# Tracing substitutions in a minibinder against a DUF4136 domain-containing protein

The target, a DUF4136 domain-containing protein from Gammaproteobacteria: MITRYHLTALISGLTLLLSVPVNSQVFPRGNGLSLSGVNQFDLYVQLSDWQDINADQTEFRRQALEALATRLASVGITRRSASRDYLLCNVRATQSNGLVAYTTTPEYWNLRSTDVHTLLWQNEAIAIVDQAEFSTELVASACADHIMAEWSKWNPAT

The starting binder, 88 residues long: MSDNNLFDLLEIRAISPSGKELHINWEDGILEYDGKTYRIKSYIDALSFMLKKALDFVVKNGDNKLIYRRRAAGDPNGVQEIEQDVKR

The site was mostly β-strand, offering hydrophobic side chains such as Leu99, Ile126 and Ile128 beside polar Arg92 and Glu124, with a flanking loop around Phe27 and Pro28. The binder met it with its first helix, its fifth and sixth strands and its N-terminal loop. All structures and binding effects here were computed, not measured.

## Variant 1: Val79Ile and Asp85Glu

Both substitutions lay in the binder's sixth strand, where neither original residue touched the target consistently. Provided both were present, the binder's hold was predicted to tighten, and this became the running best.

The new side chains also stayed clear. The binder settled differently, its Arg70 gaining a salt bridge to target Glu124 while its Phe7 and Leu9 lost contacts. Any benefit was presumably indirect.

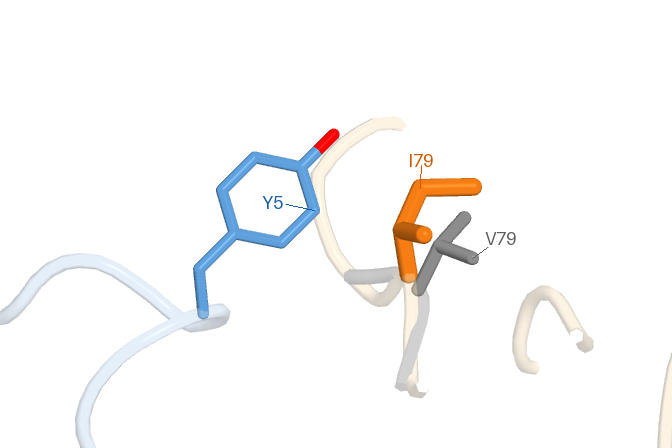
Val79Ile near target Tyr5, with the old binder laid onto the new pose; the old side chain is gray, the new one orange and target residues blue. Here and below, any dashes link polar atoms that lie close in one sampled model; the description keeps to bonds found in a majority of the models.

## Variant 2: Val58Ala and Gln80Glu

Binder Val58, in the first helix, rested against target Leu99, while Gln80 in the sixth strand had no lasting partner. Predicted binding went up against the running best, and both substitutions were carried forward.

Ala58 only grazed Leu99, and Glu80 made no regular contact. Binder Tyr68 and Arg88 gained hydrogen bonds to the backbone of target Ile126 and Asn97, respectively. A smaller residue at 58 may have allowed this reseating, though its effect was not isolated.

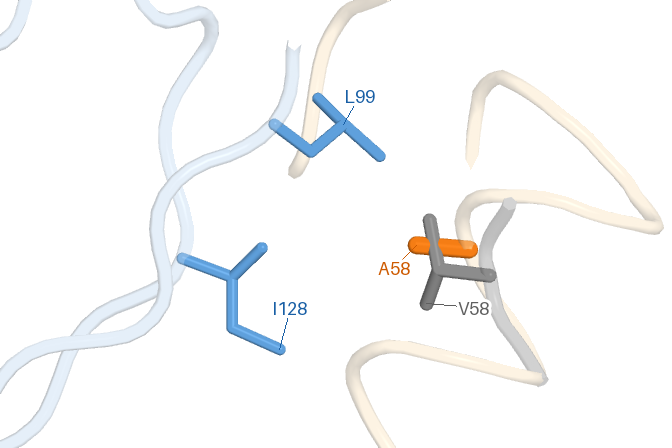
Val58Ala, with target Leu99 and Ile128.

## Variant 3: Ala54Lys and Val59His

In the binder's first helix, Ala54 brushed target Ile128 and Val59 lay against target Ser96 and Asn97. Taken together, the substitutions appeared to disfavor binding strongly in the prediction, and were dropped.

Lys54 only skimmed target Asn97, His59 lost its footing, and binder Leu55 came away from target Thr94 and Ser96. Larger, more polar side chains probably fitted poorly along this part of the helix.

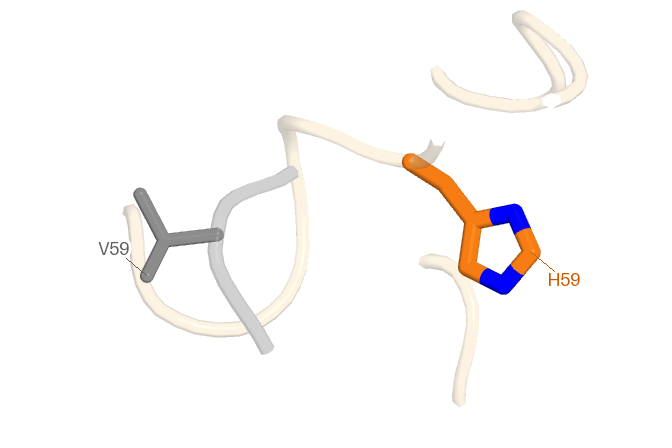
Val59His, with the old binder laid onto the new pose and no target residue close enough to draw.

## Variant 4: Asn5Val and Tyr68Trp

Binder Asn5, in the N-terminal loop, lightly touched target Pro28. Tyr68, in the fifth strand, leaned on target Ile126 and hydrogen-bonded to its backbone. Judged against the running best, the modelled hold was neither firmer nor looser, so neither substitution was kept.

Val5 made no lasting contact. Trp68 preserved the packing without the hydrogen bond, suggesting that an aromatic ring could be enough here.

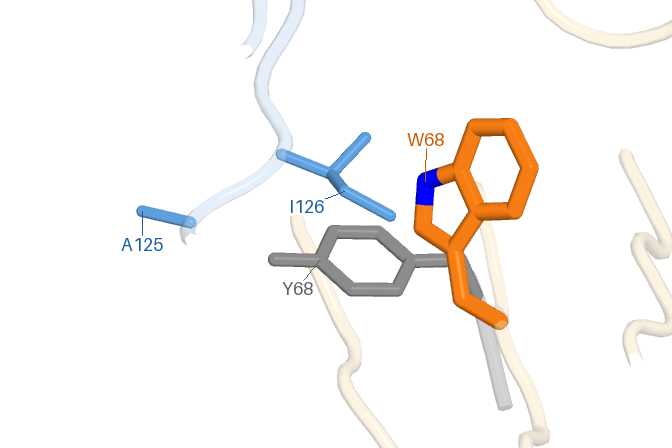
Tyr68Trp, with target Ala125 and Ile126.

## Variant 5: Ala73Glu and Ile79Ala

Neither binder Ala73, in a loop, nor Ile79, in the sixth strand, engaged the target. With these substitutions, predicted binding came out about equal to the running best, which stayed in place.

Glu73 just reached target Arg29 without forming a salt bridge, and Ala79 remained out of contact. Both positions were probably too peripheral to matter much here.

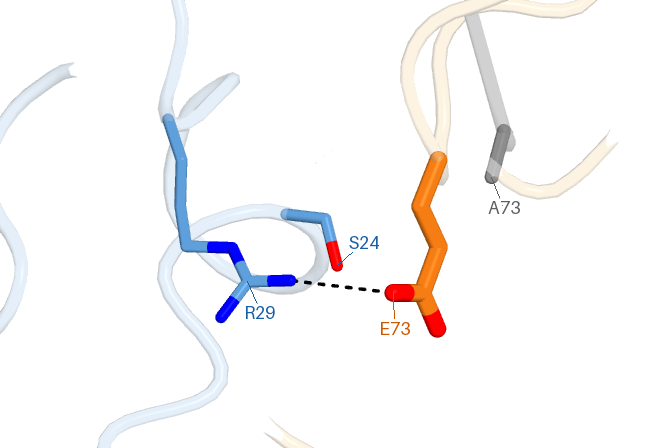
Ala73Glu, with target Ser24 and Arg29.

## Variant 6: Ile44Val and Leu51Gln

In the binder's first helix, Ile44 by now had no regular partner, and Leu51 only grazed target Ala101, Thr103 and Ile126. Computationally, this variant bound comparably to the running best, and it was set aside.

Val44 brushed target Arg92, Gln51 packed against target Ala101, and binder Tyr68 lost its backbone hydrogen bond. Leu51 was loosely engaged in this pose, which may explain why a polar replacement was tolerated.

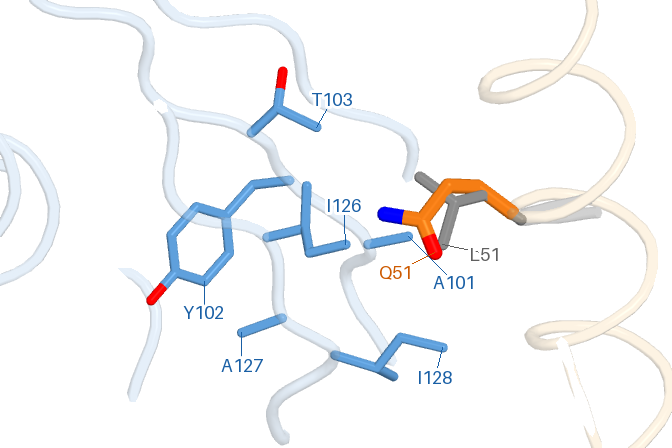
Leu51Gln, with target Ala101, Tyr102, Thr103, Ile126, Ala127 and Ile128.

## Variant 7: Leu47Ile and Ala73Lys

Binder Leu47, in the first helix, sat against target Thr103, while loop residue Ala73 was free of the target. With both substitutions present, the hold was expected to tighten, and this became the running best.

Ile47 reached target Arg92, Glu124 and Ile126 as well as Thr103, whereas Lys73 found no partner. As the binder adjusted, its Leu6 gained target Arg29, Gly30 and Leu119, although its Tyr68 lost the backbone hydrogen bond. Isoleucine branches closer to the backbone than leucine, and that shape plausibly suited this patch of sheet.

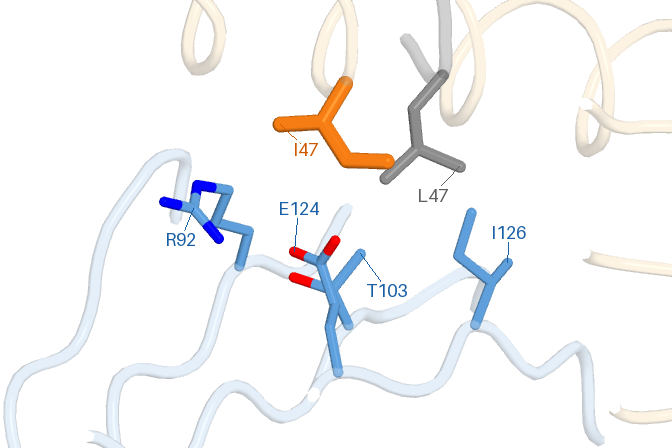
Leu47Ile, with target Arg92, Thr103, Glu124 and Ile126.

## Variant 8: Gly78Leu and Gln84Val

Binder Gly78, in a loop, brushed target Phe27. Gln84, in the sixth strand, lay against target Ala127 and hydrogen-bonded to the backbone of Ile128. Predicted binding went down against the running best, and the pair was discarded.

Leu78 did pack against Phe27, but Val84 merely grazed target Ile126, and binder Leu66, Ala72 and Ile82 lost contacts. Valine has no amide to bond with the target's backbone, a likely cost, though a bulky replacement for Gly78 could also have strained the loop.

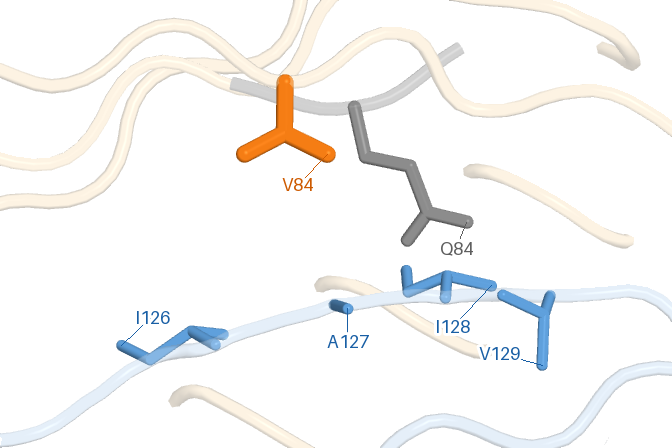
Gln84Val, with target Ile126, Ala127, Ile128 and Val129.

## Variant 9: Leu55Ile and Ala58Asp

Binder Leu55, in the first helix, nestled among target Thr94, Gln95, Ser96, Leu99 and Ala101. Nearby Ala58 now rested on target Ile128. Together, the substitutions appeared to disfavor predicted binding severely, and were not kept.

The complex could not be modelled reliably, leaving no new contacts to interpret. Aspartate would put a charge against a hydrophobic side chain, and isoleucine might not fill leucine's niche. Either could have been responsible.

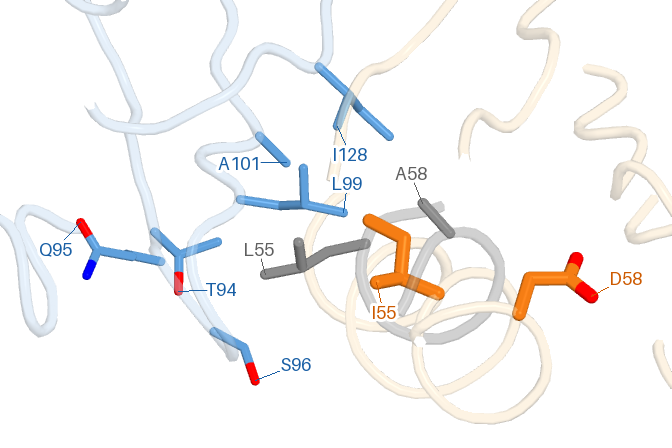
Leu55Ile and Ala58Asp laid onto the earlier design's pose, with target Thr94, Gln95, Ser96, Leu99, Ala101 and Ile128.

## Variant 10: Leu55Asn and Glu80Ser

Binder Leu55 occupied that same niche, and Glu80 had come to lie against target Phe27. Judged against the running best, the predicted hold was much looser, and the variant was dropped.

The binder adopted a different pose, with Asn55 only skimming target Leu99 and Ser80 only skimming Phe27. Losing leucine's broad nonpolar contact seems the likelier cause, although the shorter residue at 80 may have contributed.

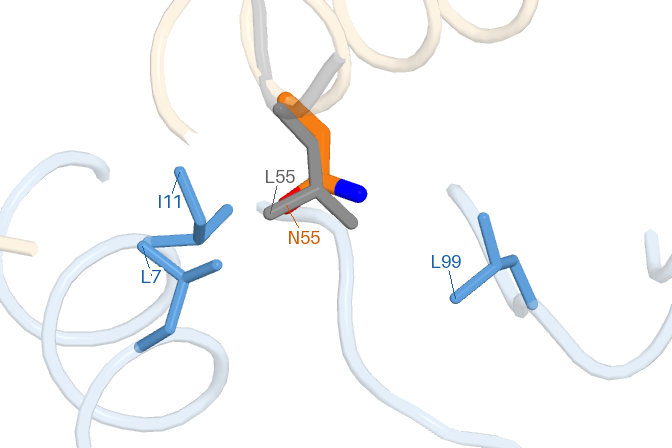
Leu55Asn, with the old binder laid onto the new pose and target Leu7, Ile11 and Leu99 drawn.

## Variant 11: Ala58Val and Leu66Tyr

Binder Ala58, from the helix, and Leu66, from the fifth strand, both touched target Ile128. With these substitutions, computed binding came out far weaker than for the running best, which was retained.

The binder docked differently, leaving Val58 out of contact and Tyr66 against target Ile126, hydrogen-bonded to its backbone. Enlarging both residues probably crowded Ile128. Valine at 58 had been accommodated in earlier designs, so tyrosine or the combination is the stronger suspect.

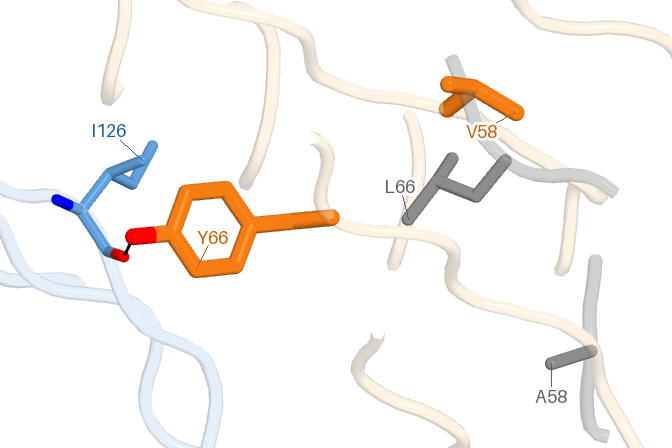
Leu66Tyr and Ala58Val, with the old binder laid onto the new pose and target Ile126 drawn.

## Variant 12: Ile47Leu and Asp75Glu

Binder Ile47 spanned target Arg92, Thr103, Glu124 and Ile126, while loop residue Asp75 brushed target Asn23. Computationally, the variant bound unfavorably compared with the running best, and was not carried forward.

Leu47 kept only Thr103 and Ile126, Glu75 met target Gln25, and binder Leu6, Phe7 and Tyr68 lost contacts. Alongside variant 7, this supports isoleucine at 47, though both comparisons included a second substitution.

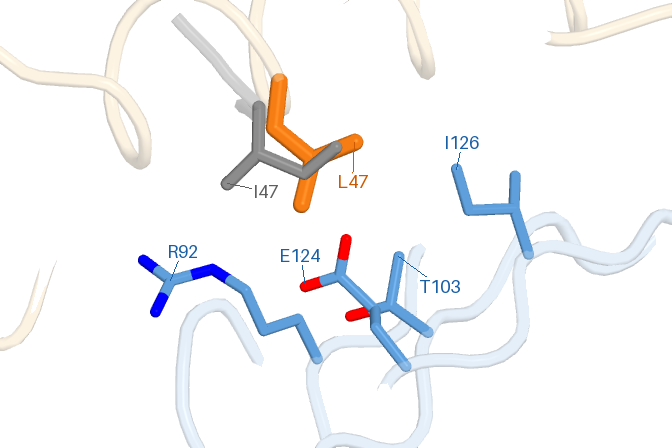
Ile47Leu, with target Arg92, Thr103, Glu124 and Ile126.

## Variant 13: Ala54Gly and Asn77Asp

Binder Ala54, in the helix, grazed target Ile128, and loop residue Asn77 rested against target Asn23. With both substitutions present, the hold was predicted to loosen sharply, so the running best stood.

No trustworthy pose emerged. Glycine tends to destabilize helices and might have unsettled neighboring Leu55, while aspartate added a charge at the rim. This variant alone could not separate those explanations.

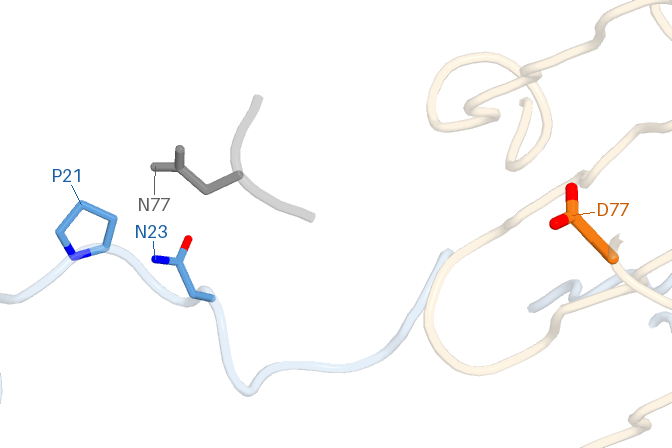
Asn77Asp laid onto the earlier design's pose, with target Pro21 and Asn23.

## Variant 14: Asn4Arg and Leu51Val

Binder Asn4, in the N-terminal loop, touched target Trp109. Leu51 was now well seated against target Arg92, Thr94, Ala101, Tyr102 and Thr103. Predicted binding fell against the running best, and the pair was dropped.

Arg4 kept Trp109 and added a salt bridge to target Glu107, and binder Tyr68 regained its backbone hydrogen bond. However, Val51 only brushed the sheet, and binder Ile47 lost target Arg92. Valine was probably too short, and the lost packing seemingly outweighed the polar gains.

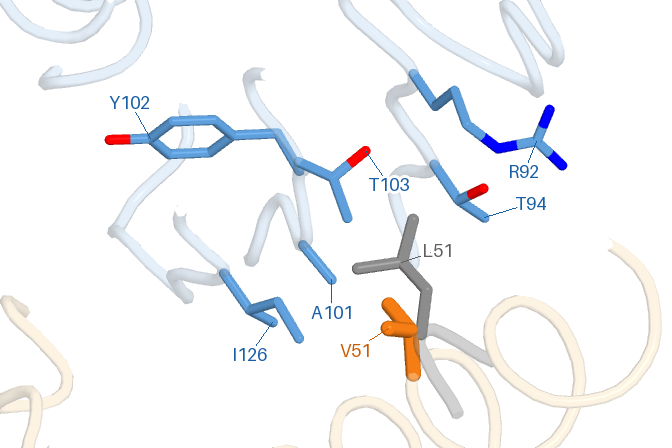
Leu51Val, with target Arg92, Thr94, Ala101, Tyr102, Thr103 and Ile126.

## Variant 15: Asn77Asp and Glu80Gln

Binder Asn77 lay against target Asn23, and Glu80 against target Phe27. Taken together, the substitutions appeared binding-neutral in the prediction, and the running best remained.

Asp77 lost its contact, while Gln80 kept Phe27 and added a hydrogen bond to target Asn123. Charge at 80 therefore seemed dispensable. Tolerance of Asp77 also points toward Ala54Gly as the problem in variant 13, unless Gln80 compensated here.

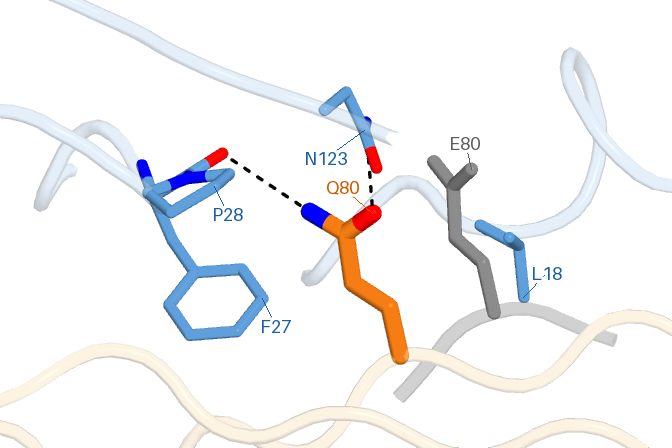
Glu80Gln, with target Leu18, Phe27, Pro28 and Asn123.

## What this target wants from a binder

The overall best was variant 7, carrying Leu47Ile, Val58Ala, Ala73Lys, Val79Ile, Gln80Glu and Asp85Glu. It was predicted to bind far better than the starting design, with a confidently modelled interface.

Its sequence: MSDNNLFDLLEIRAISPSGKELHINWEDGILEYDGKTYRIKSYIDAISFMLKKALDFAVKNGDNKLIYRRRAKGDPNGIEEIEQEVKR

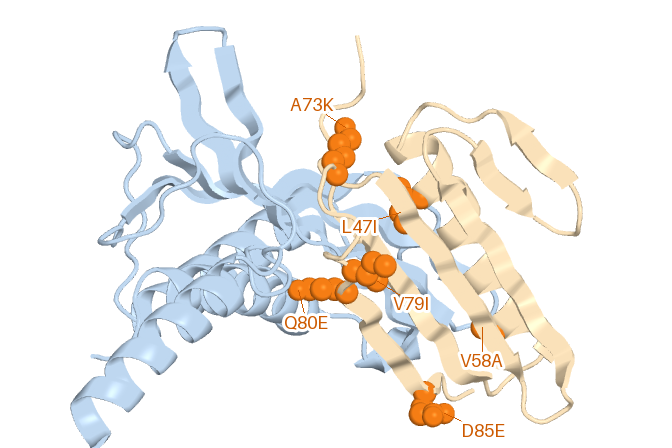
The whole final complex, with the target pale blue, the binder pale orange and side chains that differ from the start as orange spheres.

The predictions favor a hydrophobic helix face fitted closely to the target's sheet: binder Ile47 between target Arg92 and Ile126, Leu51 over target Ala101 and Thr103, and Leu55 in the niche beside target Leu99. Around target Ile128, they favor alanine at binder positions 54 and 58 and leucine at 66.

Along target Asn123 to Ile128, they favor an aromatic at binder position 68 and a hydrogen-bonding side chain such as glutamine at 84. Binder Tyr43 and Arg70 supplied further hydrogen bonds, and Leu6 and Phe7 covered the target's Phe27 and Pro28 region, although those positions were never varied. Binder positions 73 and 79 looked permissive.

The predictions argue against shortening binder Leu51, replacing Leu55, putting glycine at 54, or adding bulk or charge around target Ile128. They also discourage trading close packing for an extra salt bridge or hydrogen bond. Since every substitution was tested with a partner, these single-position preferences remain inferences.